The starting design is an antibody Fv modelled against a MarR family transcriptional regulator from Ktedonobacter, possibly a single domain of that protein.

Target: MTNRQQEILEALRSKRNWTTSTFAKHLGISVAAVSKMFSRLEGQGKIQRIIDPHDRRARVIRVIQE

Starting Fv: VH: QVQLVQSGAEVKKPGASVKVSCKASGYTFTHSVMNWVRQATGQGLEWMGGMVIIVDLKGYAQKFQGRVTMTTNTAISTAYMELSSLRSEDTAVYYCVRKPLRLFSKSDSDWSAPWGQGTLVTVSS VL: QSVLTQPPSASGTPGQRVTISCSGSSSNIGSYDVSWYQQLPGTAPKLLIYSNNKRPSGVPDRFSGSKSGTSASLAIGGLQSEDEADYYCAALDDNETLATVFGGGTRLTVL

Modelled complex:
Amino acid sequence: MTNRQQEILEALRSKRNWTTSTFAKHLGISVAAVSKMFSRLEGQGKIQRIIDPHDRRARVIRVIQE
Amino acid sequence: QVQLVQSGAEVKKPGASVKVSCKASGYTFTHSVMNWVRQATGQGLEWMGGMVIIVDLKGYAQKFQGRVTMTTNTAISTAYMELSSLRSEDTAVYYCVRKPLRLFSKSDSDWSAPWGQGTLVTVSS
Amino acid sequence: QSVLTQPPSASGTPGQRVTISCSGSSSNIGSYDVSWYQQLPGTAPKLLIYSNNKRPSGVPDRFSGSKSGTSASLAIGGLQSEDEADYYCAALDDNETLATVFGGGTRLTVL
């Protein structure tokens, strides 16, 4: 993993409730791009999508500790 | 100063490939999206594809799927676009275009989104 | 042809205010910020407006942008002969990963 991927992971750690939509707005890129980014990071074991305990229709990002 | 410098003009025959380079300076190369846009003479701007460099995430316009490949060499802050199976309709000026990722932008000057100077690719038989 | 619709031409005299419209849809302008580019003859396009209404450093304040619903507008006040150029609107689009869609361009003539 590159140092630049760590910068993305650190940004994801800054909140407990990032969604694809809110992170796309934060980065200034499309929702489709973030969805692909999250799927790739999830496939690499770096993040996990979990159900938001405050909104069961929403999934939020958890960064996996290494 | 943010700057994008592209490789020189190319003349190609139909069926060949072309690879255009775009060397970036004045910013952290991986903190942006690099787009490729072309413009035929007297025509408008046509998006070909883009890449979120920090995670090597690419998107290509459907029209160019299968013919376009975008790569980078981050050690020298350079992006590449390769277009294969060239046709006369591919004659155009090809531009690289930087868009900063908002996460890494600290001031309004970081939102300078420069275009490269353009690379004319002429495809003729 | 172009996903975003602009008038093909506009004109004004020095000192006038000119506006250029850009019409899109919910998948682009309705969801994402609008940028505007100026292209002088024989040159690469230059960013005039980002984030709907913000100017990068070095762009005069007589250029302004706005967005409402699925439409955007570029206004040029105090028109000068050097403003004669092609103008393009742009926005992200939901239909493809990282897609940027452009207007067809407006050729501004300063009379």

Every structure and binding outcome here is a computer prediction, with nothing measured. Numbering runs sequentially along each chain; binder residues carry VH or VL, and all others belong to the target.

CDR-H1 meets R4 and E7 on the target's first helix, while CDR-H2 reaches from R4 and I8 across to the helix bearing A33, K36, M37 and R40. CDR-H3 lies against H26, L27 and G28, and the VL loops cover I29, S30, V31 and A33. This design is the first template, the running best on which each candidate is built and against which it is judged.

With VH V52L, in CDR-H2, predicted affinity rises sharply. Leucine, like valine, only grazes I29 and M37, but hydrogen bonds appear from the VH I53 backbone to R4 and from VH R102 to the K25 backbone. The extra carbon may help by settling the surrounding loops. This candidate becomes the template.

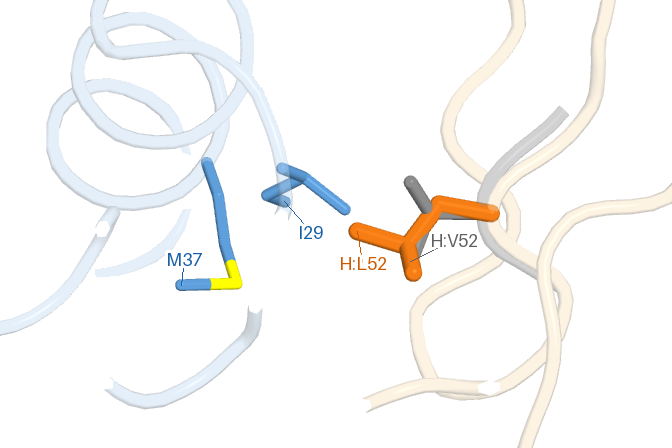
VH V52L beside I29 and M37, with the old side chain gray, the new one orange and target residues blue. Only one of the repeated predictions is pictured each time, with dashes for its possible hydrogen bonds; the text follows the consensus of the predictions, so the two can differ.

Combining VH V55Q, L57I and R102L gives a candidate that is predicted to bind worse. VH Q55 keeps its contacts with I8 and M37, but VH I57 trades A33 and R40 for M37, and VH L102 lacks the arginine's hydrogen bond to the K25 backbone. The cost cannot be assigned to any one mutation.

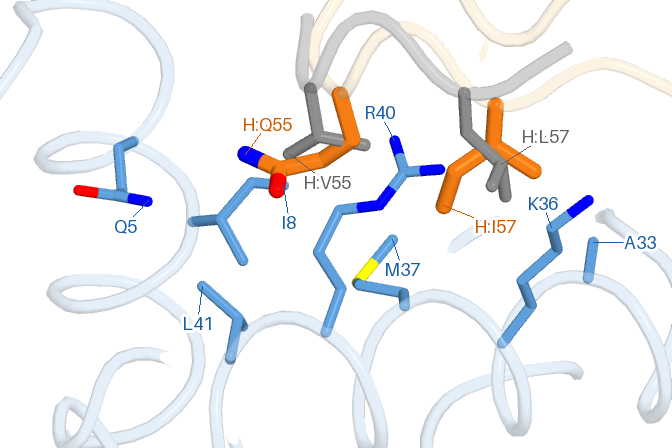
VH V55Q and L57I among I8, A33, K36, M37 and R40.

VH I54N, in CDR-H2, makes predicted affinity fall steeply. Isoleucine rests against R4, E7 and I8; asparagine still touches I8 but engages R4 through hydrogen bonds. These seem a poor exchange for nonpolar packing, perhaps because an amide must shed water to sit here.

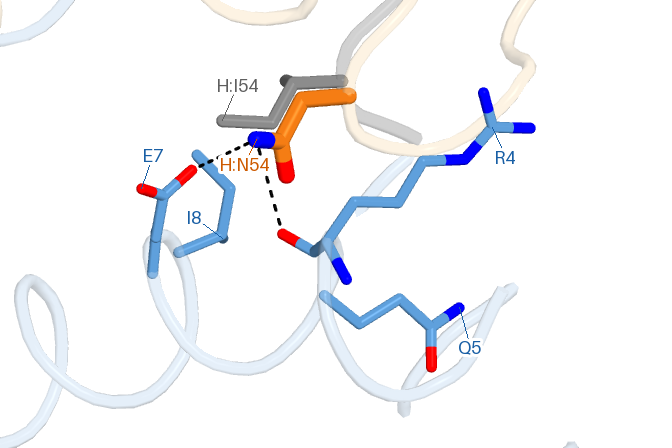
VH I54N with R4, Q5, E7 and I8.

The next candidate, VH T30W in CDR-H1, is predicted to bind better. Tryptophan keeps threonine's contact with R4 and adds a hydrogen bond to E7, while VH D56 gains a salt bridge to R4. An indole plausibly suits this pair, offering a broad face to the arginine and an NH to the glutamate. The mutation joins the template.

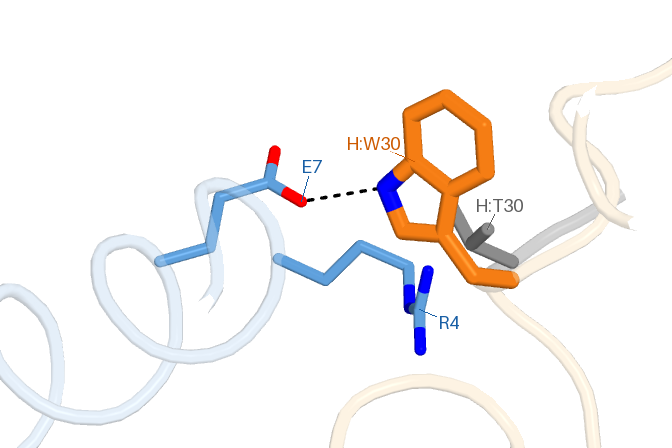
VH T30W next to R4 and E7.

Predicted affinity falls with VH I53F. Either residue bonds to R4 through its backbone, but neighbouring VH L52 loses touch with I29. The ring may disturb CDR-H2 while offering the target nothing new.

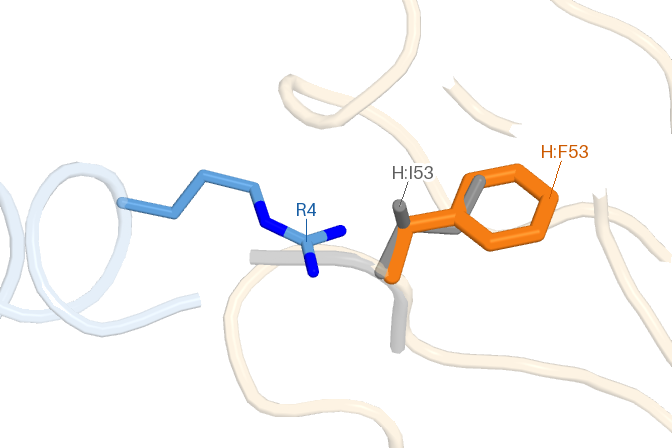
VH I53F near R4.

VH W30D is predicted to bind much worse. Aspartate forms a salt bridge with R4, but the hydrogen bond to E7 goes, as does the bridge from VH D56. One ion pair thus replaces another, and the new negative charge near E7 probably adds to the cost of losing the ring.

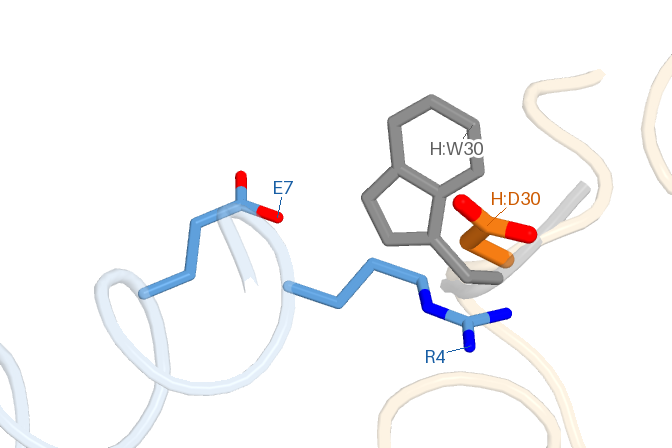
VH W30D with R4 and E7.

In CDR-H3, VH L101S brings a large fall in predicted affinity. Leucine only brushes L27 and I29, whereas serine contacts L27 and bonds to the H26 backbone. Yet hydrogen bonds from VH I53 to R4 and VH K99 to G28 disappear, suggesting that leucine supports the fit beyond its own contacts.

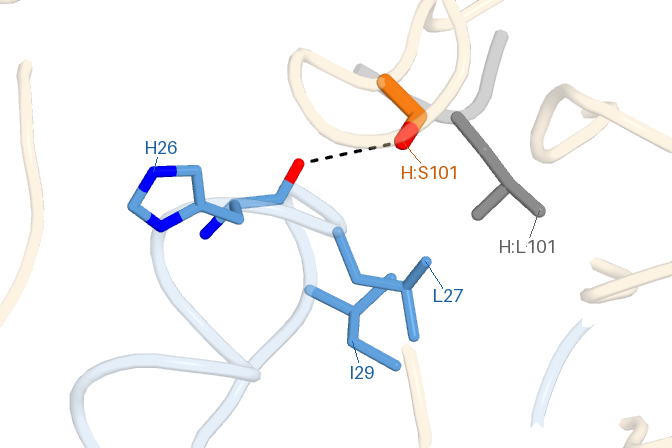
VH L101S beside H26, L27 and I29.

Lysine at the same position, VH L101K, is also predicted to bind far worse. It lies against L27 and G28, and VH F104 gains contacts, but the backbone bond between VH R102 and L27 is lost, along with the links from VH I53 and D56 to R4. Both replacements point to a need for a nonpolar side chain that holds the loops in register.

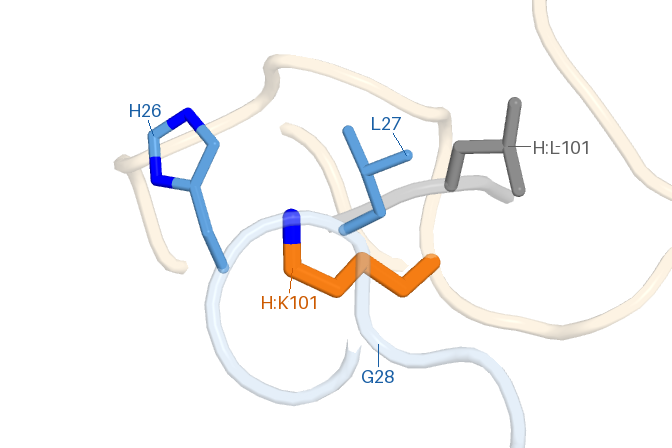
VH L101K near H26, L27 and G28, with the old binder laid onto the new pose.

For VL L98Y, in CDR-L3, predicted affinity falls. Tyrosine sits on A33 as leucine does, while VH L57 shifts from A33 to R40. The larger ring may crowd a spot that the two chains share.

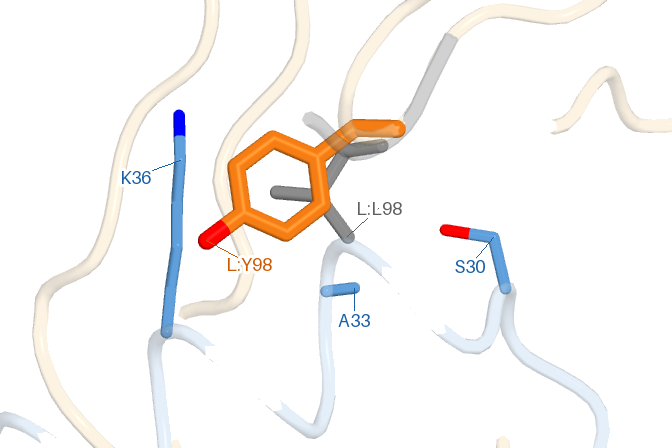
VL L98Y with S30, A33 and K36.

VH I54R is predicted to bind much worse. Isoleucine packs against R4 and I8, but with arginine the model finds no reliable placement for the Fv. A long cation beside R4 is a plausible cause, and the result agrees with asparagine in suggesting a nonpolar site.

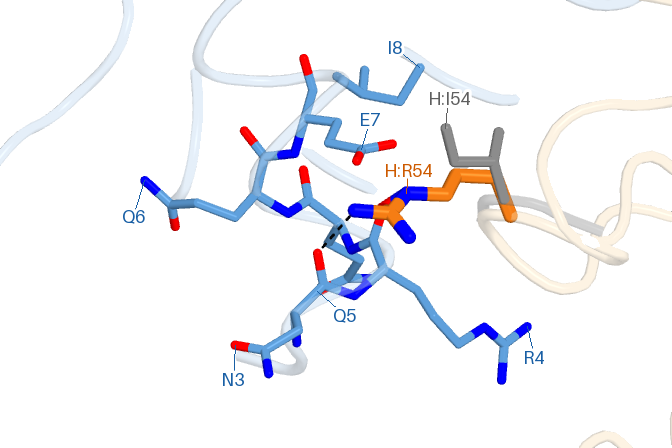
VH I54R by the target stretch from N3 to I8.

With VH V33W, in CDR-H1, predicted affinity falls markedly. Tryptophan presses on I29, which valine scarcely reaches, but VH L52 loses that residue and VH K99 loses its bond to the G28 backbone. The added bulk appears to displace its neighbours.

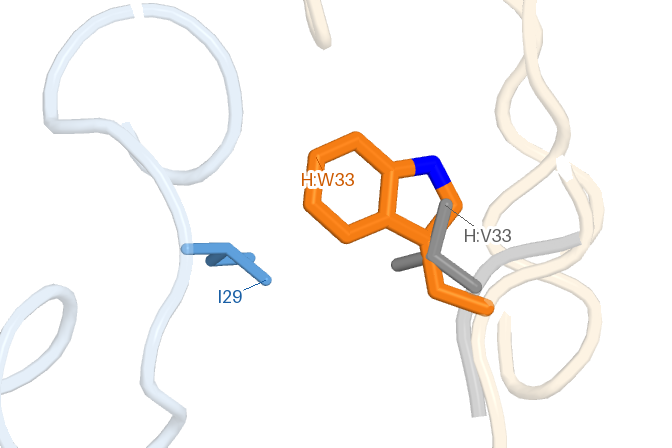
VH V33W against I29.

A candidate carrying VH L57M, VH K58D and VL D94N is predicted to bind better. VH M57 keeps leucine's contacts with A33, K36 and M37 and extends to R40. VH D58 bonds to K36 through its backbone, where lysine had no lasting contact, and removes a positive charge near that target lysine. VL N94 bonds to the backbone of V31 and A32, which aspartate only skimmed, and framework residue VH T74 now meets R4. Any of these could contribute, and all three mutations enter the template.

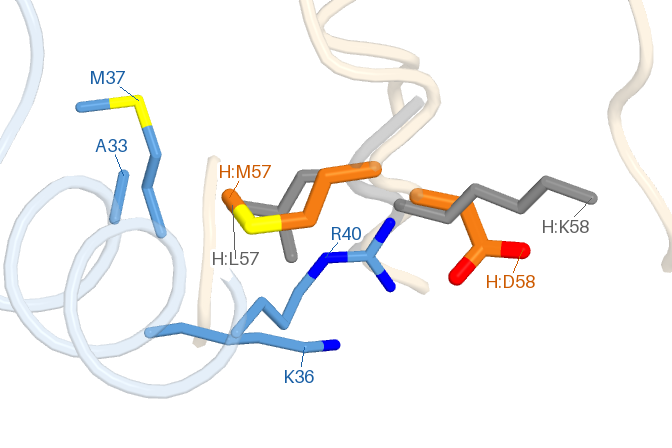
VH L57M and K58D along A33, K36, M37 and R40.

Predicted affinity falls a long way when VH D56S, VH F104L and VL L98F are made together. Serine reduces the salt bridge with R4 to a hydrogen bond, and VH I53 and T74 also lose R4. VH L104 remains marginal at E7, and VL F98 stays on A33. A looser hold on R4 is a reasonable suspect, though the three effects are not separated.

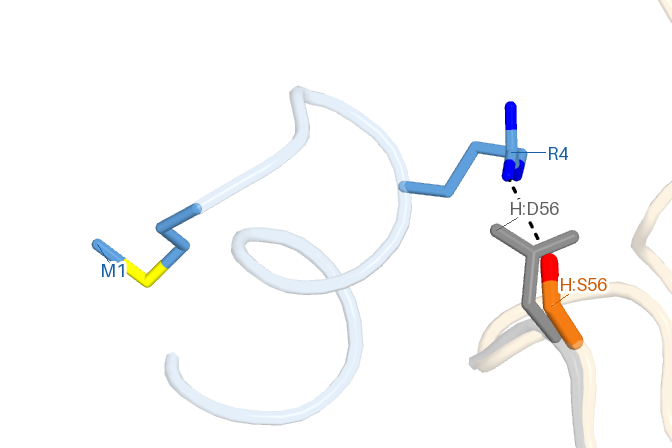
VH D56S with M1 and R4.

VH D56E leaves predicted affinity essentially unchanged. Glutamate preserves the salt bridge to R4 and the backbone bond to R40, although VH I53 loses its bond to R4. Charge seems to matter more than length here, and the template keeps aspartate.

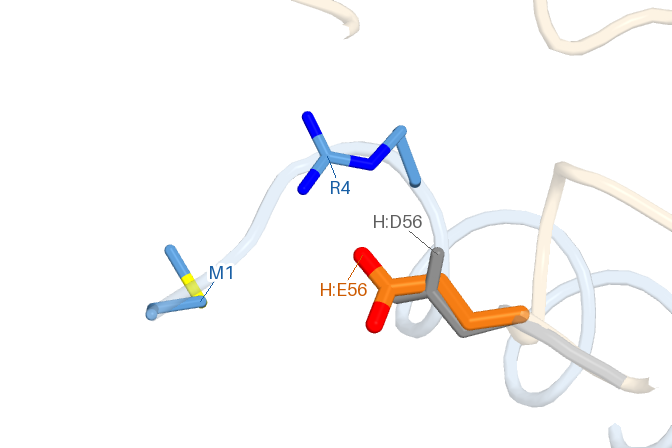
VH D56E with M1 and R4.

In CDR-L1, VL Y32N is predicted to bind worse. Tyrosine lies on S30 and bonds to the V31 backbone; asparagine makes no persistent contact, and VL N94 loses its bond to A32. The shorter side chain probably cannot span the gap.

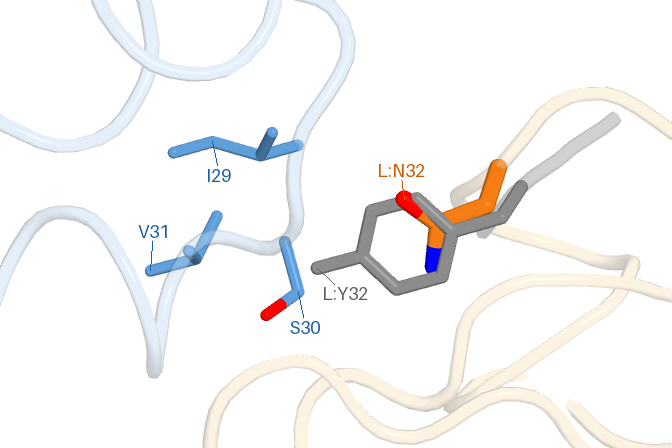
VL Y32N near I29, S30 and V31.

Together, VH H31D, L101T and L103Q make predicted affinity fall sharply. In the template, VH H31 bonds to E7, VH L101 skims L27 and I29, and VH L103 covers H26 and L27; the candidate has no dependable modelled arrangement. An acid facing E7 and polar replacements for both leucines could each be responsible.

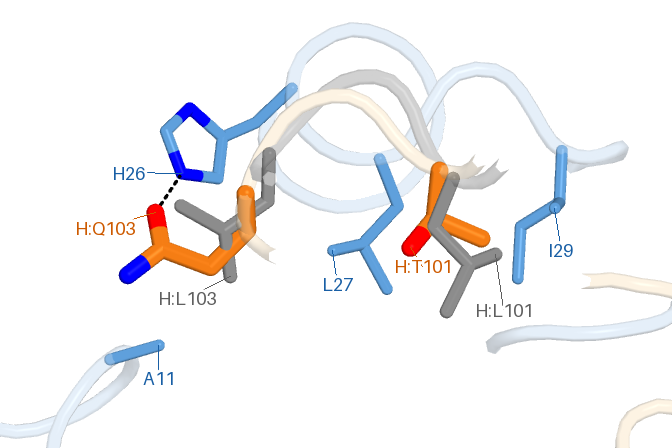
VH L103Q and L101T with A11, H26, L27 and I29.

VH M57Y is predicted to bind far worse. Methionine spans A33, K36, M37 and R40, whereas tyrosine retains only K36, and the bonds from VH D58 to K36 and VL N94 to V31 vanish. A rigid ring probably follows this helical surface less well than an aliphatic chain.

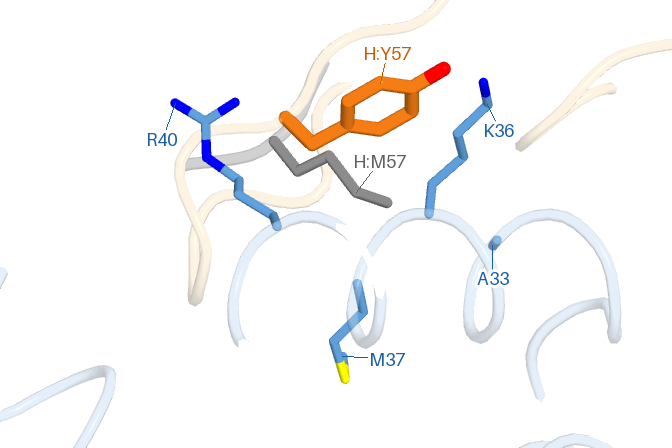
VH M57Y beside A33, K36, M37 and R40.

The best design overall carries VH T30W, V52L, L57M and K58D with VL D94N. It is predicted to bind far better than the start, with a confidently modelled interface.

Final Fv: VH: QVQLVQSGAEVKKPGASVKVSCKASGYTFWHSVMNWVRQATGQGLEWMGGMLIIVDMDGYAQKFQGRVTMTTNTAISTAYMELSSLRSEDTAVYYCVRKPLRLFSKSDSDWSAPWGQGTLVTVSS VL: QSVLTQPPSASGTPGQRVTISCSGSSSNIGSYDVSWYQQLPGTAPKLLIYSNNKRPSGVPDRFSGSKSGTSASLAIGGLQSEDEADYYCAALDNNETLATVFGGGTRLTVL

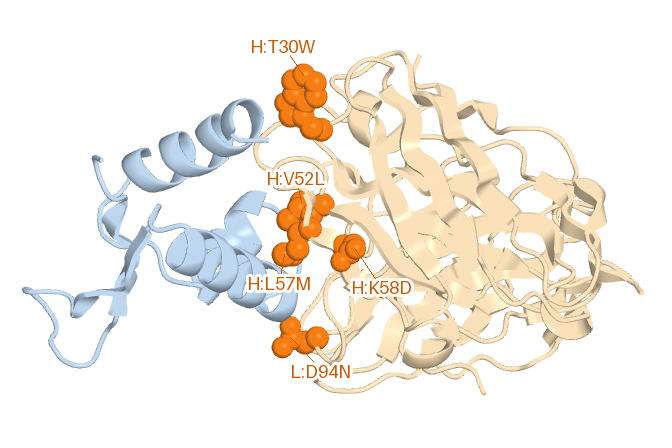
The final complex, with the target pale blue, the binder pale orange and side chains that differ from the start as orange spheres.

On the target's first helix, the predictions favor tryptophan at VH 30 to engage R4 and E7, nonpolar isoleucine at VH 54 against R4 and I8, and either acid at VH 56 to pair with R4. Along the face from A33 to R40, they favor an aliphatic chain at VH 57, with methionine appearing in the best design alongside VH D58 and VL N94. The stretch from K25 to A32 offers backbone hydrogen bonds, taken up by VH R102, VH L103, VL N94 and the long reach of tyrosine at VL 32. Leucines at VH 52 and 101 are favored despite little direct contact.

The predictions argue against polar or charged replacements at VH 54 and 101, aspartate at VH 30, a short side chain at VL 32, and bulky rings at VH 33, 53 and 57 or VL 98. A new contact is not enough on this target: several candidates gain one, give up others nearby, and are predicted to bind worse.